# Reading an antibody interface on a DnaA N-terminal domain

A tyrosine on a helix marks this site, with leucines and a valine nearby and charged side chains around them. The target is a DnaA N-terminal domain-containing protein from Tissierella pigra, and the binder is an antibody Fv. Structures and changes in binding are all computational predictions, with no laboratory measurement behind them.

Target sequence: MDNKKQEIISLLDTMDNNTLEWLLYLIKLRHKSGDNINYSMNPDVKEIWDKACKLMEVELTEVSYNTWIKGIVPIEIAESNFKLGIVNQFNKEIIERRYIKLIEDALFYVTDINFDVEFIV

Starting Fv: VH: QVQLQQSGPELVRPGVSVKISCKGSGYDFTFYDMHWVKQSHAKSLEWIGVFRIFKDDTNYNQKFKGRATMTVDKSSSTAYMELARLTSEDSAIYYCARSAPVSEPFAGMDYWGQGTSVTVSS VL: DIVLTQSPASLAVSLGQRATISCRASESLSFRGRNLLNWFQQKPGQPPKLLISAASTLQSGVPARFIGSGSGTDFSLNIHPVEEDDTAMYFCQQSRSTPWTFGGGTKLEIK

Predicted starting complex, target first:
């Protein structure tokens, strides 16, 4: 147990803060959910989302991007389902109404996969 | 303001190549796709292909594959299209046009260059 | 390749009247609830100008008298009321499948 903890700490020391915040969120989400979900900690999920965000940032005002898109957290990809974490229900409703097509377009451009996007609060 | 500025007219003999430039300004050049379109005397428009600059890949209309070569110089925000082994049927106006990858990505040639006239004569 | 057939090839319309241009696709242009058909206007000596995207979405700065409609394989562009400035070539264009293709064009004249 101590050897596995030390190995984890060593790996964490090599990561940037953005990646650490992402991992922390996923760990908390798994802890909150108990045993019912095996969320992927696959770096490809984060890499895909980060690329999509770069494209969306160019198309949006700074205020719109920071308010609605920047806080979205990539959780996992299962086949053609892309799960995204959103901070609260109010933001989810706005994002679903105003930004779902933009998100789907950005993901399709990056991956050539037509994703169904699922938002989780 | 978004602008696409193309190189000037070309008068060439059959069998040579021509290379047309398209300089983008007023936007983040590397985050948009660049298309090339031919317009002949019959007013017909033909899509030559696209360079997806953010993904660094290309897709060519099969009719032009092997003769058309699209390249990009990101440092100068300039796209190029070279057409080889020219014949009189290549005499046309050639346009560059950009499209946004994430708003209407299948539709949006929203800004066009002024066009480059290529005349192939013996 | 998806073939786009425009009709008519030309038309002359009196000032203030309605112009209707049709575009038929050889296969459906539907994708994720959108119809990937665009309309362009081209005046002599100028590049094409995007008027309408996704069959019916009006581009910024384009007057509301330009109305795109249709779905699947059948599309139309309506211009009402027609103004003198509308004298131009009009093209439909599909972005559903590569290679992207254009219709043959429709010449609109104001009599």
């Amino acid at each position: 147990m101590d050897n596995k903890k030390q190995e984890i700490i060593s790996l964490l020391d090599t990561m940037d803060n953005n990646t650490l915040e992402w991992l922390l969120y996923l760990i908390k989400l798994r802890h909150k959910s108990g045993d019912n979900i095996n969320y992927s900690m696959n770096p490809d999920v984060k890499e895909i989302w980060d690329k999509a965000c770069k494209l969306m940032e160019v198309e949006l005002t700074e205020v719109s991007y920071n308010t609605w898109i920047k806080g979205i957290v990539p959780i996992e990809i299962a086949e053609s389902n892309f799960k995204l974490g959103i901070v609260n229900q109010f933001n989810k409703e706005i994002i679903e109404r105003r930004y779902i097509k933009l998100i789907e377009d950005a993901l399709f451009y990056v991956t050539d996969i037509n994703f169904d996007v699922e938002f989780i609060v | 303001q978004v602008q696409l500025q193309q190189s000037g007219p070309e008068l060439v003999r059959p069998g040579v190549s021509v290379k047309i430039s398209c300089k983008g300004s007023g936007y983040d050049f590397t985050f948009y796709d660049m298309h090339w379109v031919k317009q002949s005397h019959a007013k017909s428009l033909e899509w030559i292909g696209v360079f997806r600059i953010f993904k660094d890949d290309t897709n060519y209309n099969q009719k032009f594959k092997g003769r058309a070569t699209m390249t990009v110089d990101k440092s100068s925000s300039t796209a190029y299209m070279e057409l080889a082994r020219l014949t009189s049927e290549d005499s046309a106006i050639y346009y560059c046009a950009r499209s946004a990858p994430v708003s209407e990505p299948f539709a949006g040639m929203d800004y066009w260059g002024q066009g480059t006239s290529v005349t192939v004569s013996s | 390749d998806i073939v786009l057939t425009q009709s008519p090839a030309s038309l002359a319309v009196s000032l203030g009247q309605r112009a209707t241009i049709s575009c038929r696709a050889s296969e459906s242009l539907s994708f994720r609830g959108r119809n990937l058909l665009n309309w362009f206007q081209q005046k002599p000596g100028q590049p094409p100008k995007l008027l309408i995207s996704a069959a019916s979405t009006l581009q910024s700065g384009v007057p509301a008298r330009f109305i795109g409609s249709g779905s699947g394989t059948d599309f139309s562009l309506n211009i009402h009321p027609v103004e003198e400035d509308d004298t131009a070539m009009y093209f439909c264009q599909q972005s559903r499948s590569t290679p992207w293709t254009f219709g043959g064009g429709t010449k609109l004249e104001i009599k």

HC and LC mark the binder's heavy and light chains, each numbered sequentially; residues without either label belong to the target. Initially, HC loops surround the tyrosine, Y109, while CDR-L1 meets D105 and F108. Each design is built on, and compared with, the running best.

## Design 1

HC F31->V/HC E104->S/LC R34->Y is expected to enhance affinity and becomes the running best. In CDR-H1, the valine keeps the phenylalanine's contacts with K54 and V58 and adds L55. In CDR-H3, the serine removes an acid that grazed the acidic D105. In CDR-L1, the tyrosine trades a salt bridge with D105 for a hydrogen bond and lies against K101 without the arginine's positive charge.

Less repulsion and better packing may outweigh the loss of polar links from HC Y32 to E59 and HC R52 to D112, but no single edit can take the credit.

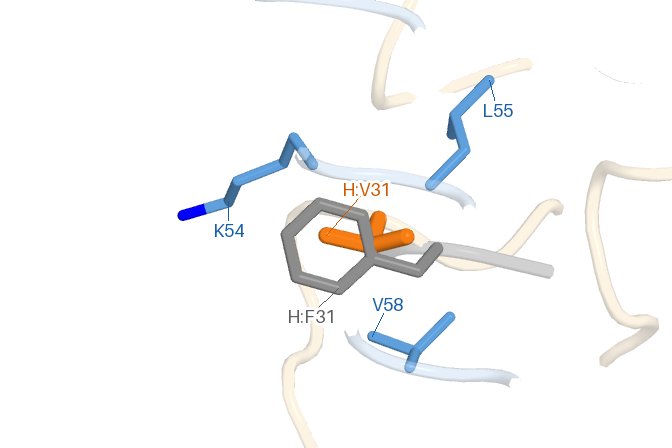
HC F31->V beside K54, L55 and V58, with the old side chain gray, the new one orange and target residues blue. Throughout, dashed lines are the polar contacts of just the one model drawn; some don't hold up in repeat predictions, and the text doesn't count them.

## Design 2

HC D33->F is expected to reduce affinity sharply. The CDR-H1 aspartate hydrogen-bonds to Y109, which a phenylalanine side chain cannot do. The model cannot place this variant reliably, so its new contacts are unknown.

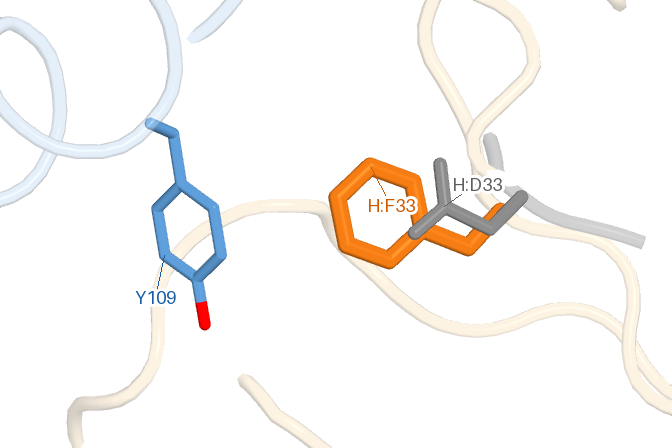
HC D33->F next to Y109.

## Design 3

With HC P101->A/HC V102->I/LC Y34->R, affinity is expected to fall. The alanine in CDR-H3 keeps Y109 but loses L55, while the longer isoleucine adds M56 and L102. The arginine regains its salt bridge with D105 but leaves K101. Extra contacts evidently need not improve a design, though the responsible edit is unclear.

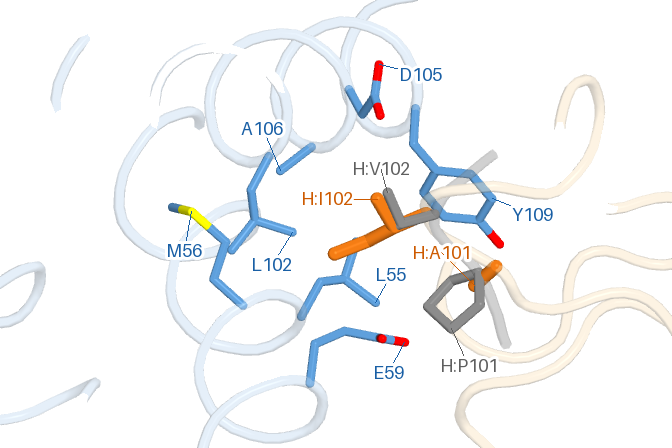
HC V102->I and HC P101->A among L55, M56, E59, L102, D105, A106 and Y109.

## Design 4

HC S103->G is expected to enhance affinity and is carried forward. This CDR-H3 serine has no persistent partner in the running best, and the glycine only brushes E59 and L102. Elsewhere, LC Y34 settles against D105. The contacts explain little, but glycine permits backbone angles that other residues resist, which may help the loop fit.

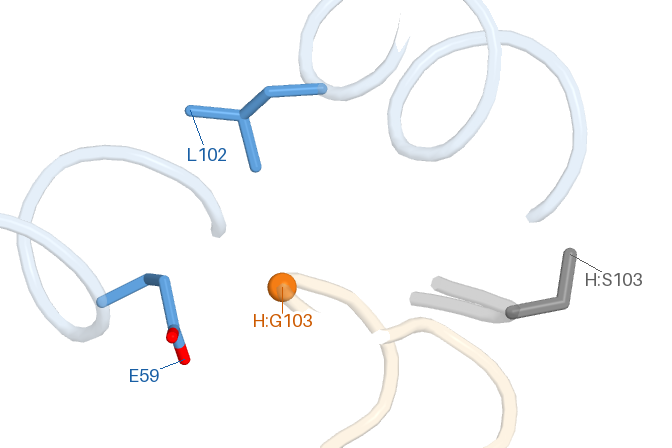
HC S103->G near E59 and L102, with the old binder laid onto the new pose.

## Design 5

HC P105->S is expected to enhance affinity, so it joins the running best. The proline only skims D105, and the serine makes no lasting target contact. However, the backbone of neighbouring HC S104 now hydrogen-bonds to E59. Proline's ring restricts the backbone, so removing it plausibly lets CDR-H3 adopt this arrangement.

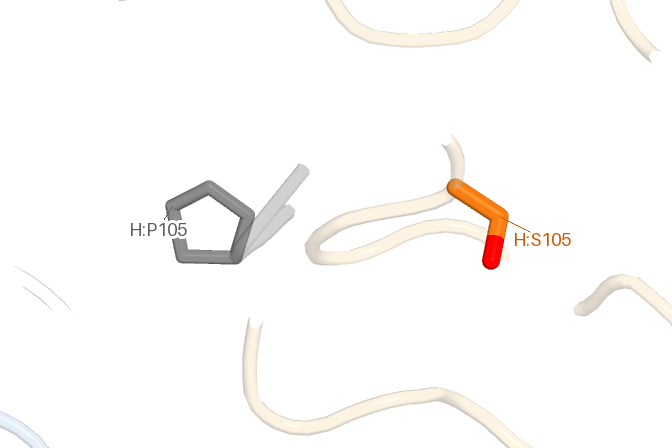
HC P105->S, with the old binder laid onto the new pose and no target residue close enough to draw.

## Design 6

HC P101->A/HC G103->S/LC Y34->R is expected to reduce affinity substantially. The alanine loses L55, and the arginine exchanges the tyrosine's contacts with K101 and D105 for a salt bridge to D105. The serine hydrogen-bonds to E59, but the backbone bond from HC S104 disappears, as does the contact between HC V102 and L102. The new polar links apparently fail to repay these combined losses.

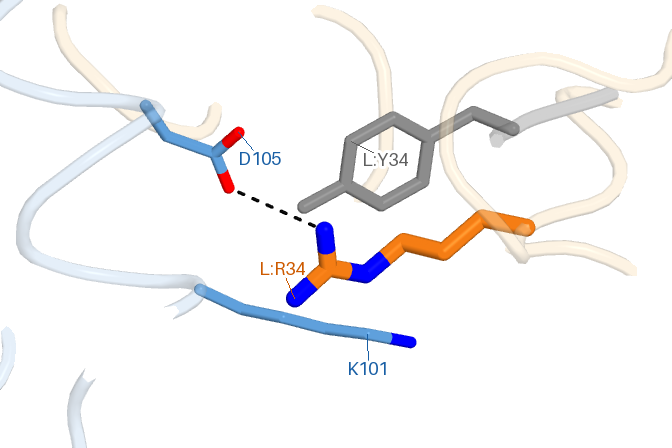
LC Y34->R beside K101 and D105.

## Design 7

A large drop in affinity is expected from HC F54->E. This CDR-H2 ring rests against K51, K54, L55 and Y109; the glutamate offers just a salt bridge with K54. Lysines can look like an invitation for an acid, but their long hydrocarbon stems also form a packing surface, which the ring probably uses to better effect.

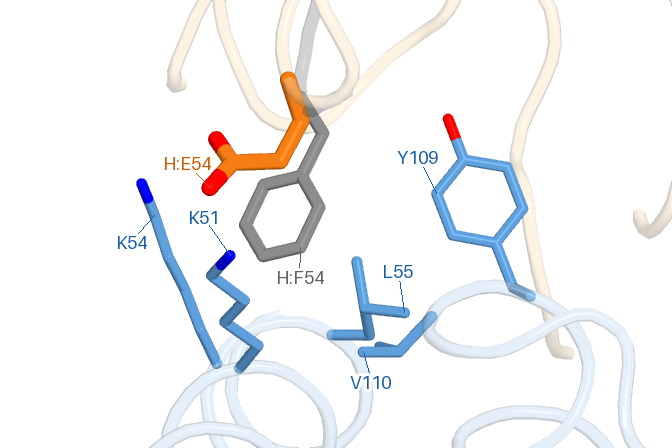
HC F54->E among K51, K54, L55, Y109 and V110.

## Design 8

HC P101->A/HC G103->L/HC S104->K is expected to reduce affinity greatly. The leucine reaches L55, M56, E59 and L102, but the alanine gives up L55 and HC V102 loses L102. The lysine lies against E59 without forming a salt bridge, and the backbone bond there is gone. Together, the edits may disturb the loop's fit.

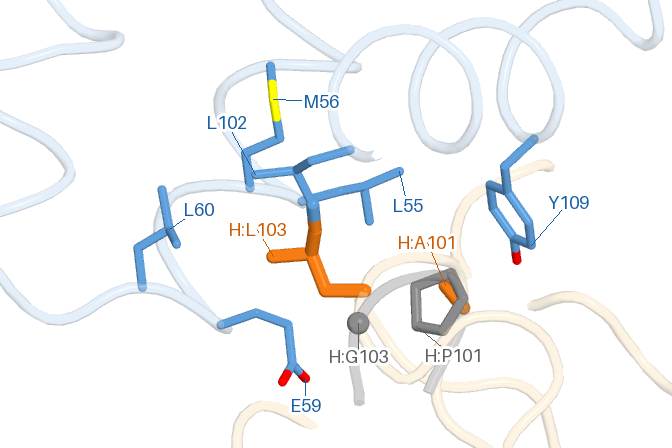
HC G103->L and HC P101->A with L55, M56, E59, L60, L102 and Y109.

## Design 9

HC Y32->F is expected to leave affinity about the same, and the running best stays. Either CDR-H1 ring leans on V58. The tyrosine's hydrogen bond to E59 already vanished in design 1, so its hydroxyl seems dispensable.

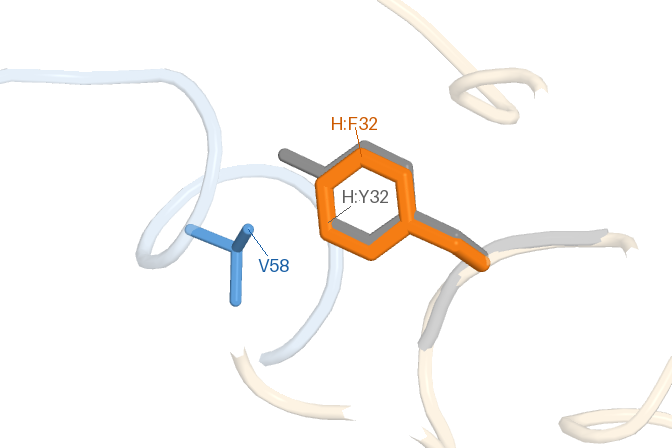
HC Y32->F beside V58.

## Design 10

For HC G103->A, the expectation is reduced affinity. The alanine grazes D105 instead of E59 and L102. HC V102 gains contact with E59, but HC S104 loses its backbone bond to that glutamate. Even a methyl group seems enough to shift the loop.

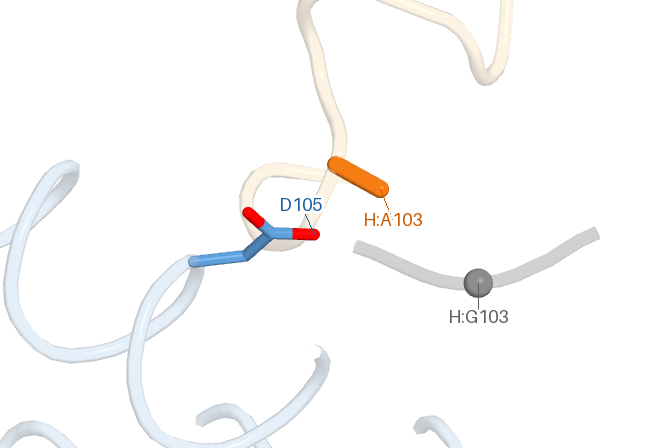
HC G103->A near D105, with the old binder laid onto the new pose.

## Design 11

HC V31->F/HC V102->T/LC Y34->R is expected to reduce affinity markedly. Both the phenylalanine and the more polar threonine lose L55, as does the unedited HC P101. The arginine again favors D105 over K101, and the HC S104 bond to E59 breaks. Uncovering L55 is a plausible cost, although the edits cannot be judged separately.

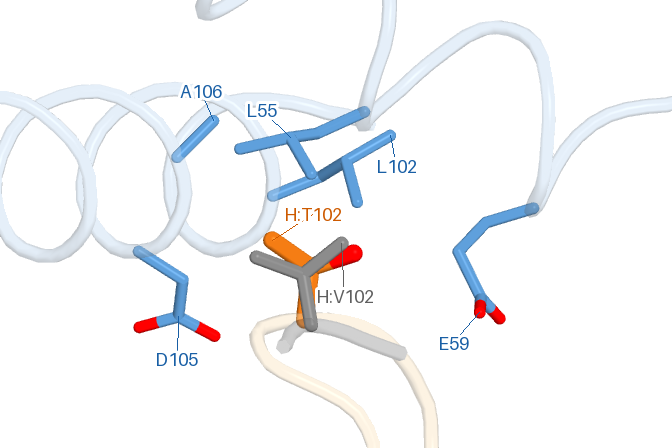
HC V102->T among L55, E59, L102, D105 and A106.

## Design 12

Affinity is expected to drop steeply with HC G103->D. Where glycine brushes E59, the aspartate presses a negative charge against it, and the HC S104 backbone bond is lost. Repulsion probably compounds the penalty for adding any side chain here.

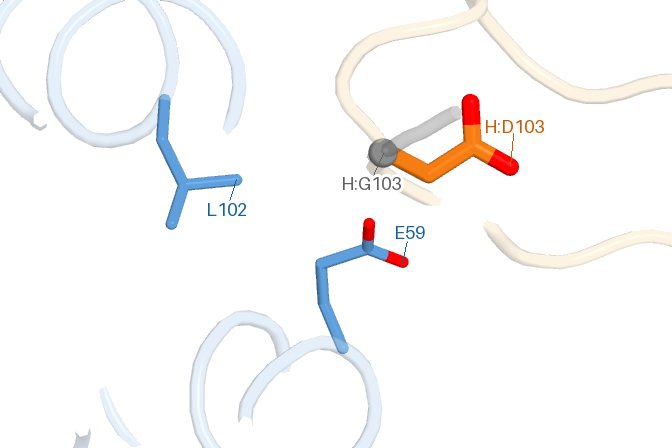
HC G103->D beside E59 and L102.

## Design 13

LC Y34->Q is expected to reduce affinity. The tyrosine lies against K101 and D105 and hydrogen-bonds to the latter, whereas glutamine makes only glancing contact with K101. Being polar and uncharged seems insufficient without the ring's breadth and reach.

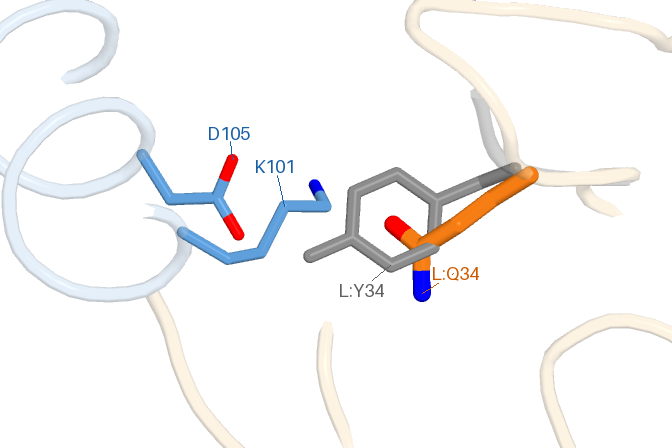
LC Y34->Q near K101 and D105.

## Design 14

HC D33->M is expected to cost a great deal of affinity. Methionine still touches Y109 but loses the hydrogen bond, and LC F31 parts from F108. Read alongside design 2, this suggests that the position needs a small polar partner for the tyrosine.

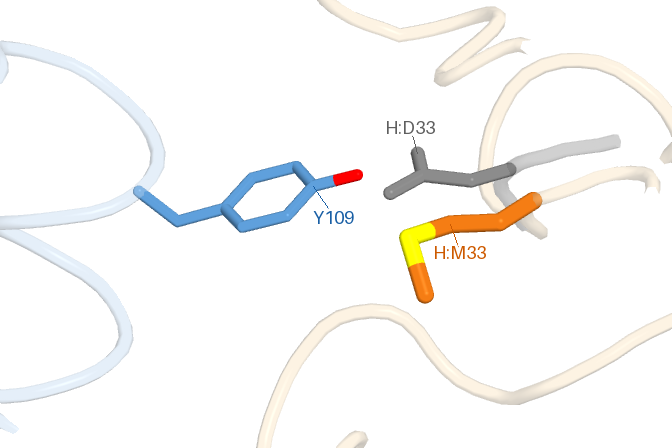
HC D33->M next to Y109.

## Design 15

HC P101->F is expected to reduce affinity severely. The ring keeps L55 and Y109 and spreads to M56, E59, D105 and A106, while HC V102 loses L55, L102 and A106. The newcomer appears to displace a neighbour that already fitted well.

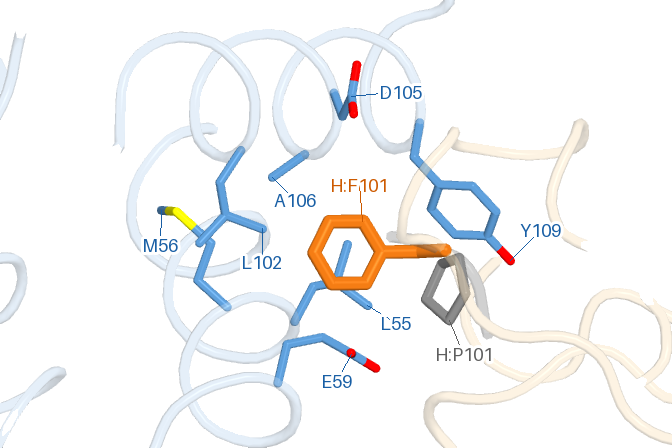
HC P101->F among L55, M56, E59, L102, D105, A106 and Y109.

## Design 16

With LC R32->S, much lower affinity is expected. This CDR-L1 arginine forms a salt bridge with D105, hydrogen-bonds to N114 and the E104 backbone, and rests against F108. Its own backbone also bonds to K101. Serine manages only a hydrogen bond to K101, and LC F31 loses F108. The arginine's network probably far outweighs any repulsion from K101.

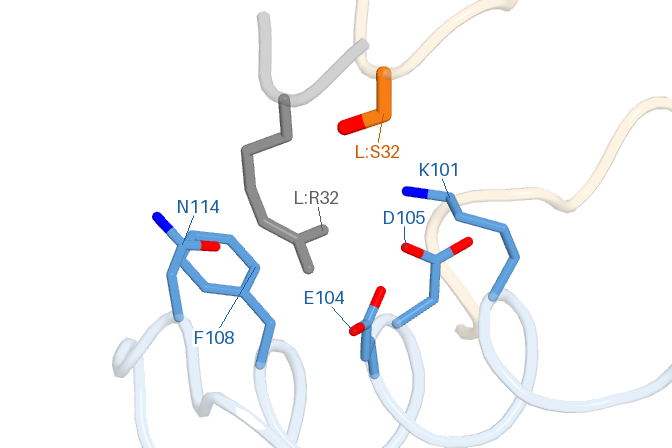
LC R32->S with K101, E104, D105, F108 and N114.

## What the target asks of a binder

The overall best is design 5, carrying HC F31->V/HC S103->G/HC E104->S/HC P105->S/LC R34->Y. Its interface is modelled with confidence, and its predicted affinity is far better than the starting design's.

Final Fv: VH: QVQLQQSGPELVRPGVSVKISCKGSGYDFTVYDMHWVKQSHAKSLEWIGVFRIFKDDTNYNQKFKGRATMTVDKSSSTAYMELARLTSEDSAIYYCARSAPVGSSFAGMDYWGQGTSVTVSS VL: DIVLTQSPASLAVSLGQRATISCRASESLSFRGYNLLNWFQQKPGQPPKLLISAASTLQSGVPARFIGSGSGTDFSLNIHPVEEDDTAMYFCQQSRSTPWTFGGGTKLEIK

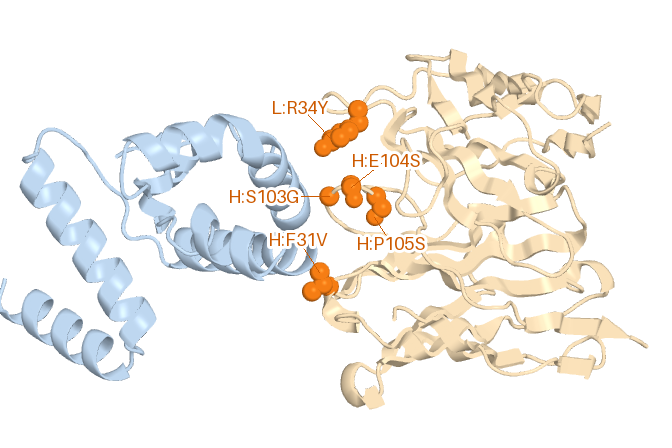
The final complex, with the target pale blue, the binder pale orange and side chains that differ from the start as orange spheres.

Around Y109, the predictions favor a hydrogen-bonding aspartate at HC 33 and an aromatic ring at HC 54. HC R52 and HC K55 also flank this tyrosine, with the lysine bridging to D112, though neither is varied here.

Over L55, they favor compact nonpolar residues: HC V31, HC P101 and HC V102. Beside V58, either tyrosine or phenylalanine serves at HC 32. Near E59, they favor glycine at HC 103 and serine at HC 105, which seem to let the HC S104 backbone reach the glutamate.

Around D105, they favor the long, charged LC R32 and the neutral ring of LC Y34, with LC F31 against F108.

The predictions argue against nonpolar replacements for HC D33, a large ring at HC 101, side chains at HC 103 (especially an acid), shortening LC R32, and trading the ring at HC 54 for a salt bridge.